Antibody Fv variants against a putative restriction endonuclease domain

The surface covered by this antibody had two parts: a largely hydrophobic patch of strands and nearby loops under the heavy chain, and a more polar helix with its preceding loop under the light chain. It belonged to a putative restriction endonuclease domain-containing protein from Gammaproteobacteria.

Target sequence: MIALLLIEVADSSYRYDQKTKIPLYARHSIAEVWLFDLTHQSVEVYNAPQPSGYSQRQIARAGQQLSPRLLPKVVVNLTELFEP

Starting Fv: VH: EVQLQESGPSLVKPSQTLSLTCSVTGDTRRLFYLSWIRKFPGNKLEYMGYINFFGYADYHPSLKSRISITRDTSKNQYYLQLNSVTTEDTATYYCASTVLRVWGAGTTVTVSS VL: DIVLTQSPATLSVTPGDSVSLSCRASQSVVSYLHWYQQKSHESPRLLIKYASTLVSGIPSRFSGSGSGTDFTLSINSVETEDFGMYFCQQSVFRPWTFGGGTKLEIK

Co-folded model of the target and the binder:
């Protein structure tokens, strides 16, 4: 069974998770991963996993909205989430 | 940071439903998910599952048929229900924040007739 | 599930001794291995994250090492407040799993 969405949260581990955990998830066919960078207040969204990595990646920040690919009615407002 | 506190009954009869509450105070803006963990007699820990900030829950496969994790965001409360308990569910139950950095004090539940 | 095997199950020592606790994973967890301390009647307390990073506020006598499948928690000069249970935990894939624990007790 392929997991549909994982949310990873990084405070001091962002670059390590980006280089290590994200490729592992792609090799295990995790359909969509959100990697929150709490230090820089951003979220990377990874889609379309392949053995070599995710083929789709986007970065979103405050002022933007995101929805999971397979849960399009769920809307996350990044301004509220990252608001000081 | 957040502070977490579990509450609920200390004794539940076999076949009944165990219901626990995790009350959250403090700064919840980075509470991306809330996890439930239990510690059995004999000191084994089990990660039971979580609920994330938009209400999606995911569970340990061995518990999936009888567990429910829910929340009430207006009360900052998170709930664990475990159906059809047996004596093997006797444990200390904890709630914990996003990456298991903050834990509640735990609540001990005995399942006994 | 990734199985974490901790050894020894019990370690009896005198305050002032230095000790090492082992955690072995059934498959590589890279460095996504964390160590917790749990004293009687307390909740778990995170000591080491990502195999070797000491958590702020934890005494420097605690250290961690290892990667892949073999990990070690070291306590240099055990103090009386250090007695209790120690658990390793992996966070590579769900379900997250814990080791069976090592009891550190006074000899």
């Amino acid at each position: 069974m392929i997991a549909l969405l994982l949310i990873e949260v990084a405070d001091s581990s962002y670059r390590y998770d980006q280089k290590t955990k994200i490729p592992l998830y792609a090799r295990h066919s995790i359909a969509e991963v959100w990697l929150f960078d709490l230090t820089h207040q951003s979220v990377e969204v990874y889609n379309a996993p392949q053995p070599s990595g995710y083929s789709q990646r986007q970065i979103a920040r405050a002022g933007q909205q995101l929805s999971p690919r397979l849960l399009p009615k769920v809307v996350v407002n990044l301004t509220e989430l990252f608001e000081p | 940071e957040v502070q977490l506190q579990e509450s609920g009954p200390s004794l539940v009869k076999p076949s009944q439903t165990l219901s626990l509450t995790c009350s959250v105070t403090g700064d919840t803006r980075r509470l991306f998910y809330l996890s439930w963990i239990r510690k059995f007699p004999g000191n084994k820990l089990e990660y039971m599952g979580y609920i994330n900030f938009f209400g999606y829950a995911d569970y340990h496969p061995s518990l999936k048929s009888r567990i429910s994790i829910t929340r009430d965001t207006s009360k900052n409360q998170y709930y664990l229900q475990l159906n059809s308990v047996t004596t093997e569910d006797t444990a200390t139950y904890y709630c914990a924040s996003t990456v298991l950095r903050v834990w509640g004090a735990g609540t001990t539940v005995t399942v006994s007739s | 599930d990734i199985v974490l095997t901790q050894s020894p199950a019990t370690l009896s020592v005198t305050p002032g001794d230095s000790v090492s606790l082992s955690c072995r994973a059934s498959q590589s967890v890279v460095s996504y291995l964390h160590w917790y301390q749990q004293k009687s009647h307390e909740s778990p307390r995170l000591l080491i994250k990502y195999a070797s990073t000491l958590v702020s506020g934890i005494p420097s006598r605690f250290s961690g090492s290892g990667s892949g499948t073999d990990f070690t928690l070291s306590i240099n000069s055990v103090e009386t407040e250090d007695f209790g249970m120690y658990f390793c935990q992996q966070s590579v894939f769900r379900p997250w799993t814990f080791g069976g624990g090592t009891k550190l007790e006074i000899k």

All structures and effects were computed, not measured, with each effect resting on a prediction model's assessment of the interface. H: and L: mark the antibody's heavy and light chains, unprefixed residues are the target's, and numbering is sequential along each chain. Each design was built on and compared with the best so far, the incumbent.

The first design combined H:R29H in CDR-H1 with H:F54Q in CDR-H2, and predicted affinity fell sharply. H:R29 had hydrogen bonded to the backbone of target E83 and P84, while H:F54 had rested against L5, I7, P68 and V74. The variant could not be placed reliably. Polar glutamine probably suited that greasy patch poorly, though either mutation could have contributed.

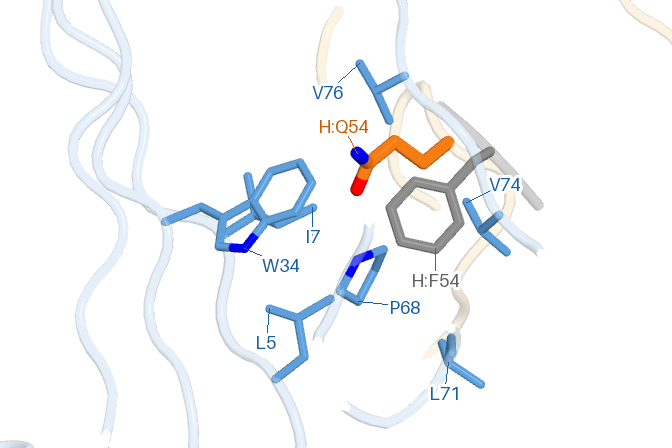
H:F54Q overlaid on the incumbent's pose, with the old side chain gray, the new one orange, and target residues including L5, I7, P68 and V74 blue. The close-ups each come from a single predicted structure, whose polar contacts are dashed; the text counts only contacts that most of the models share.

H:D58Q, in CDR-H2, was predicted to strengthen binding and became the incumbent. The aspartate had made no consistent contact, whereas glutamine hydrogen bonded to the backbone of target L5. Its longer, neutral side chain plausibly reached the strand more easily. H:Y56 also gained packing against L71, although the light chain gave up some contact with Y16 and Y25.

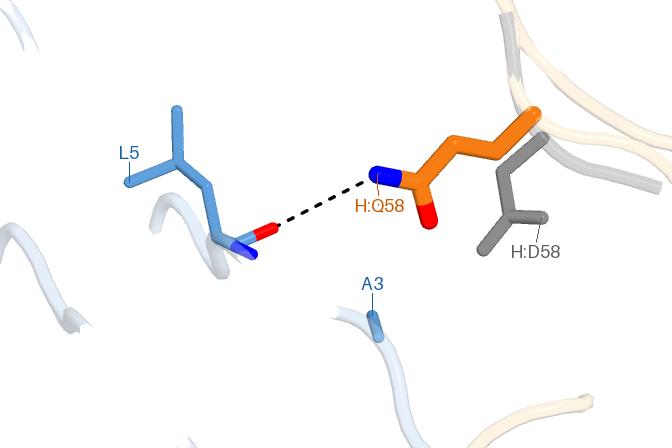
H:D58Q beside target A3 and L5.

With L:Y32L in CDR-L1, the Fv was far less likely to bind, by the model. The tyrosine had lain along target helix residues Y16, D17, T20 and K21 and hydrogen bonded to D17. Leucine offers neither a flat ring nor a hydroxyl, which may be why no dependable binding mode emerged.

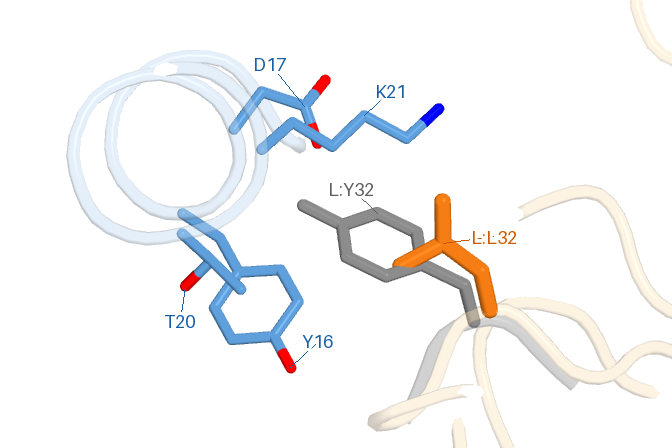
L:Y32L on the incumbent's pose, with target Y16, D17, T20 and K21.

Pairing L:Y32K with L:F93S in CDR-L3 was predicted to destabilize the complex severely. Both removed aromatic rings from the target helix, where L:F93 had touched L24 and H28. Lysine might in principle have paired with D17, but there was no trustworthy structure to show this, and the two effects could not be separated.

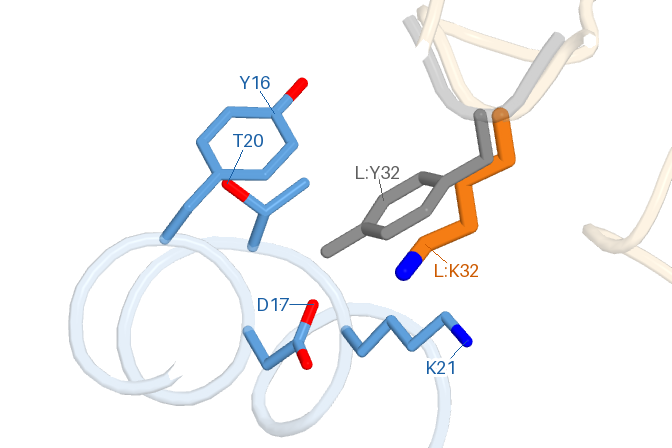
L:Y32K superimposed on the incumbent near target Y16, D17, T20 and K21.

Predicted affinity decreased when H:F32L in CDR-H1 was combined with L:Y32F. H:F32 had spanned target V9, F36, L38 and L81, and the smaller leucine kept only F36. On the light chain, phenylalanine lost the hydrogen bond to D17 and shifted from Y16 and T20 toward Q18, while neighbouring contacts rearranged. Either loss could have mattered.

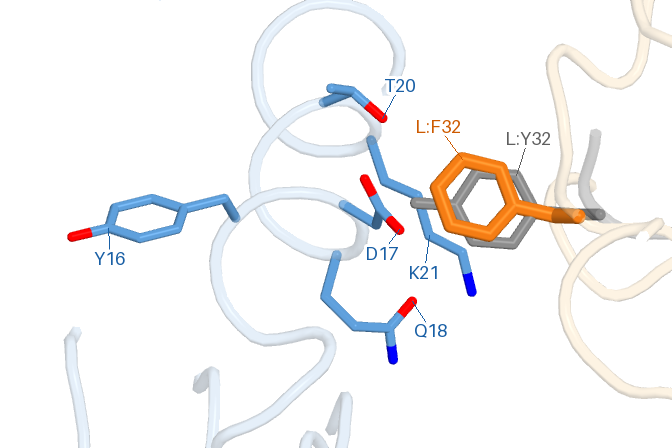
L:Y32F among target Y16, D17, Q18, T20 and K21.

H:Y56L in CDR-H2 left predicted affinity essentially unchanged, so the incumbent stayed. The tyrosine had packed against target L71, which leucine only grazed, suggesting that this loop contact contributed little.

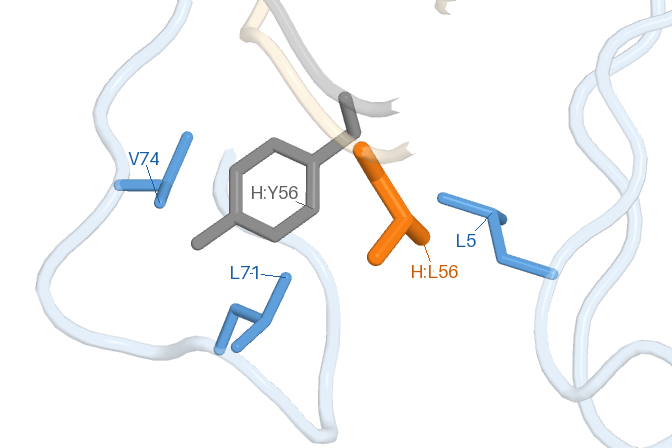
H:Y56L with target L5, L71 and V74.

Predicted affinity rose with H:V99N in CDR-H3, and the mutation was carried forward. Valine had merely brushed target V9, but asparagine hydrogen bonded to its backbone. An amide can satisfy an exposed main-chain group as a hydrocarbon cannot, which likely explained the gain. Elsewhere, L:F93 regained contact with Y25 and L:R94 lost its salt bridge to E8.

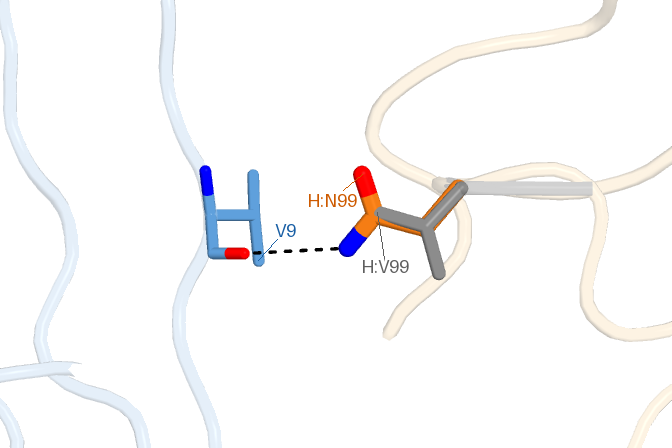
H:V99N next to target V9.

H:R29K together with L:V30Y in CDR-L1 was predicted to stabilize the complex, and both joined the incumbent. Lysine gave up the arginine's hydrogen bond to the target P84 backbone and only skimmed the C-terminal residues, while tyrosine sat against T20 as valine had. Farther off, H:F54 added W34 and L71, H:Y56 moved from L71 to L5, and CDR-L3 lost its contacts with Y25. Fuller packing around H:F54 may have helped, but the local contacts did not explain the gain, and neither mutation could be credited alone.

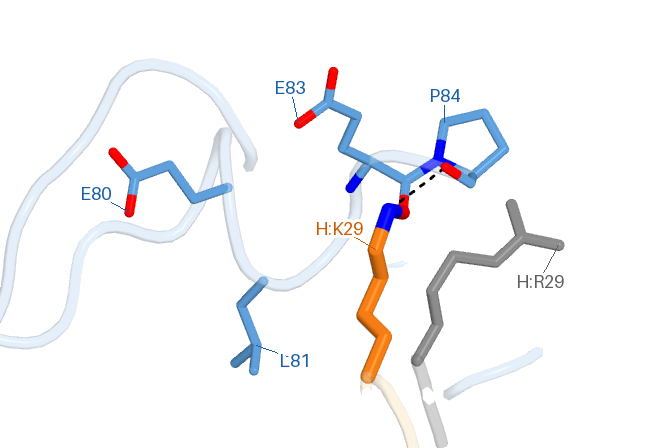
H:R29K near target E80, L81, E83 and P84.

The next design carried H:F32Y and, in CDR-H3, H:T98G, and was predicted to weaken binding greatly. Both original residues had packed against target V9, and the variant found no reliable orientation. A hydroxyl pushed among hydrophobic side chains could have been responsible, as could glycine's lost packing and added flexibility.

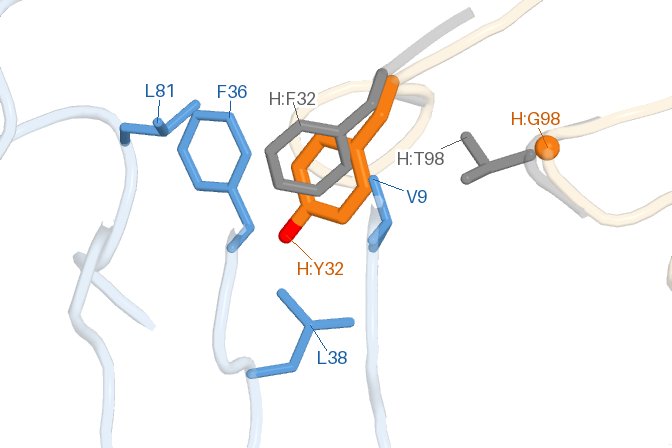
H:F32Y and H:T98G on the incumbent's pose, with target V9, F36, L38 and L81.

H:N99L plus L:Y32F made the Fv less likely to bind, by the model. Leucine lost the hydrogen bond to the target V9 backbone and scarcely reached that residue. Phenylalanine lost the bond to D17 and again slid toward Q18. New hydrogen bonds from H:R30 and H:N52 to the target backbone apparently did not compensate.

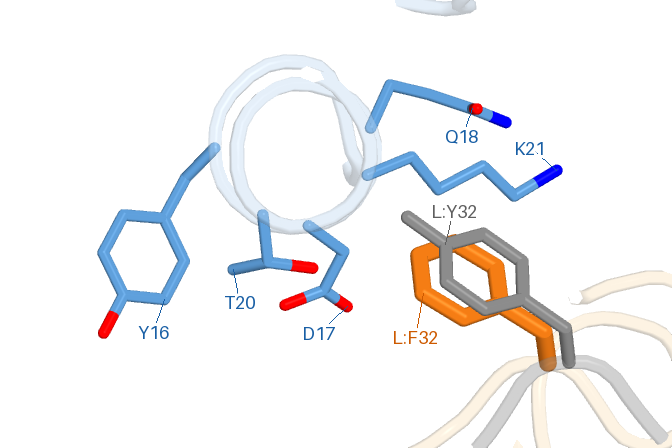
L:Y32F alongside target Y16, D17, Q18, T20 and K21.

For H:Q58V with L:S91Q in CDR-L3, predicted affinity fell. By then H:Q58 made only glancing contact with target A3 and L6, and valine made none that persisted. The backbone hydrogen bond from L:S91 to K21 survived the change to glutamine. These small differences did not clearly account for the result.

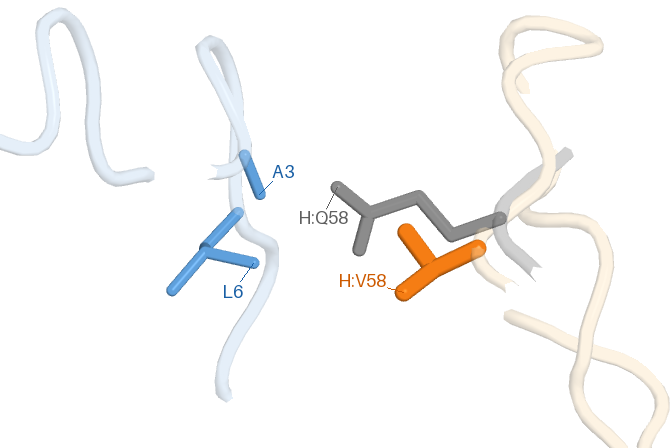
H:Q58V beside target A3 and L6.

A large decrease in predicted affinity followed L:Y32T with L:Y50V in CDR-L2. The tyrosines had supplied packing and hydrogen bonds, L:Y32 to target D17 and L:Y50 to S13. Short, branched side chains probably could not span those distances, although the modelled complex was too uncertain to confirm it.

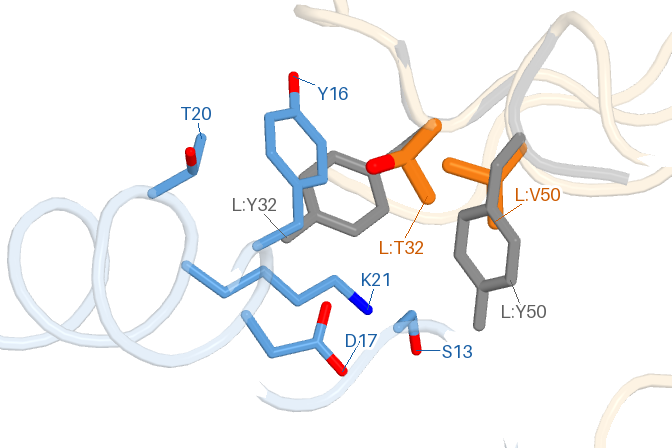
L:Y32T and L:Y50V overlaid on the incumbent, with target S13, Y16, D17, T20 and K21.

L:Y32F on its own was predicted to weaken binding markedly. The ring still met target D17, T20 and K21, but the D17 hydrogen bond and Y16 packing disappeared, along with the bond from L:Y50 to S13. This isolated the hydroxyl, which seemed to hold the light chain in register on the helix. The contacts did not explain why the double mutants containing L:Y32F had suffered less.

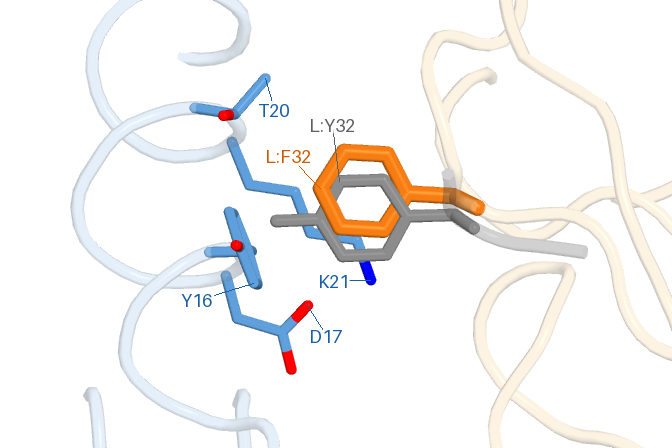
L:Y32F against target Y16, D17, T20 and K21.

L:Y50K was predicted to destabilize the complex. Lysine preserved the packing and hydrogen bond with target S13 and even added a salt bridge to D17, so the contacts gave no obvious reason. Perhaps desolvating a flexible, charged side chain cost more than the bridge returned, or lysine competed with L:Y32 for D17.

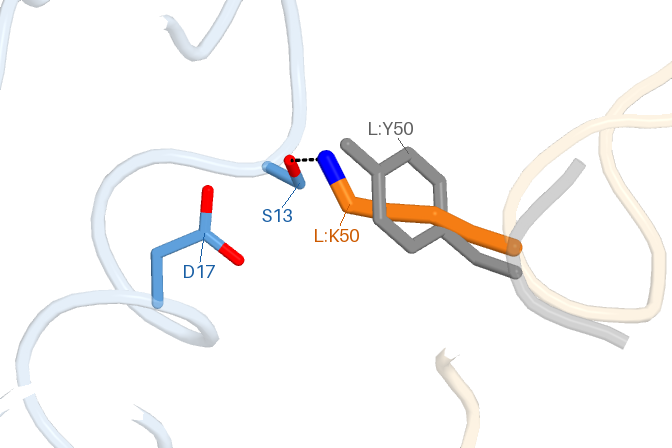
L:Y50K with target S13 and D17.

With H:F54Y, predicted affinity fell steeply. The phenylalanine had nestled among target L5, I7, W34, P68, L71, V74 and V76, and the tyrosine variant could not be positioned with confidence. This hydrophobic pocket presumably had neither room nor a partner for a hydroxyl.

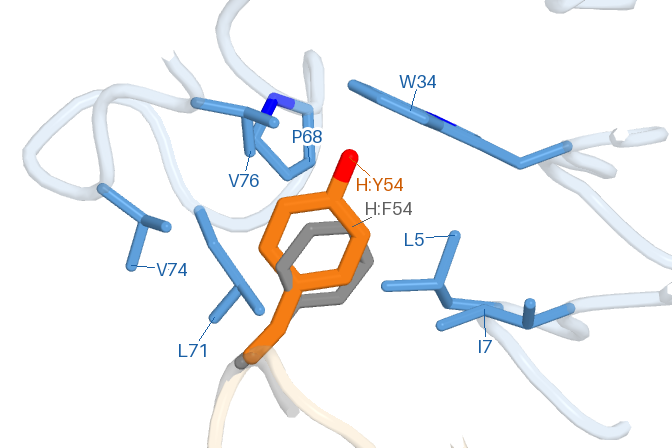
H:F54Y on the incumbent's pose, amid target L5, I7, W34, P68, L71, V74 and V76.

H:F54W left the Fv much less likely to bind, by the model. Tryptophan occupied the same pocket but lost target L71, and H:Y56 came away from L5. Those changes were modest for so large an effect, so the bulkier ring may have fitted with strain.

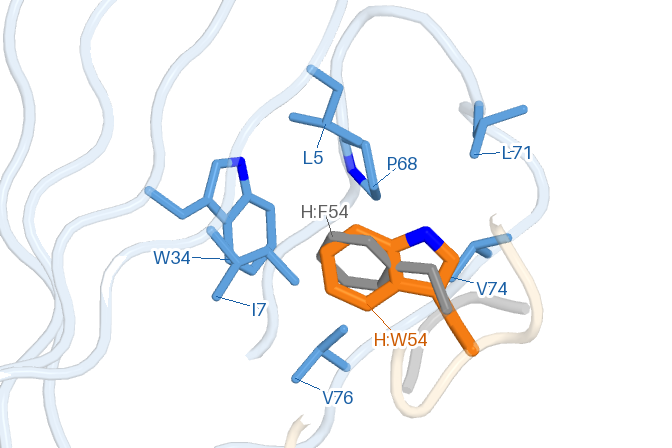
H:F54W amid target L5, I7, W34, P68, L71, V74 and V76.

The best design overall was the eighth, carrying H:R29K, H:D58Q, H:V99N and L:V30Y. Its predicted affinity was far above that of the start, and its interface was modelled with moderate confidence.

Final Fv: VH: EVQLQESGPSLVKPSQTLSLTCSVTGDTKRLFYLSWIRKFPGNKLEYMGYINFFGYAQYHPSLKSRISITRDTSKNQYYLQLNSVTTEDTATYYCASTNLRVWGAGTTVTVSS VL: DIVLTQSPATLSVTPGDSVSLSCRASQSVYSYLHWYQQKSHESPRLLIKYASTLVSGIPSRFSGSGSGTDFTLSINSVETEDFGMYFCQQSVFRPWTFGGGTKLEIK

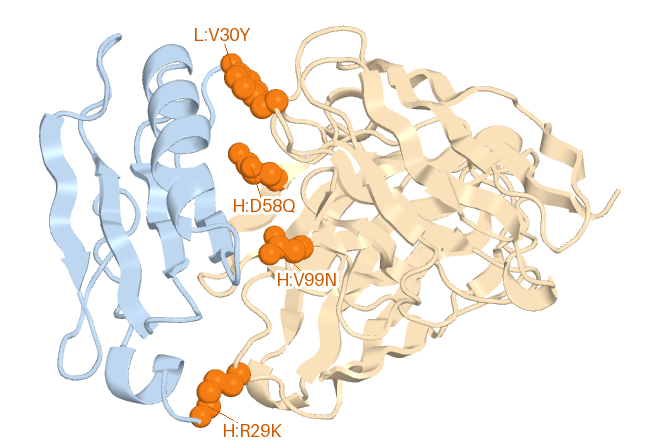
The final complex, with the target pale blue, the binder pale orange, and side chains differing from the start as orange spheres.

On the hydrophobic patch, the predictions favored phenylalanine at H:F54, in the pocket around target L5, I7 and W34, where both an added hydroxyl and a larger ring were costly. H:F53 and H:F32 extended that packing across F36, though neither was tested alone, and H:Y56 tolerated leucine. Along the target strand, neutral amides able to bond to backbone were preferred, at H:N99 and H:Q58, although the latter's bond did not persist.

On the polar side, the predictions favored tyrosine at L:Y32, with its ring on the helix and its hydroxyl on target D17, and at L:Y50 against S13. Salt bridges from framework residue L:K49 to D11 and from L:R94 to E8 appeared in the final model but were never probed. The changes to avoid were polarity or extra bulk at H:F54, loss of the L:Y32 hydroxyl, and trading the L:Y50 ring for lysine, even with a salt bridge on offer.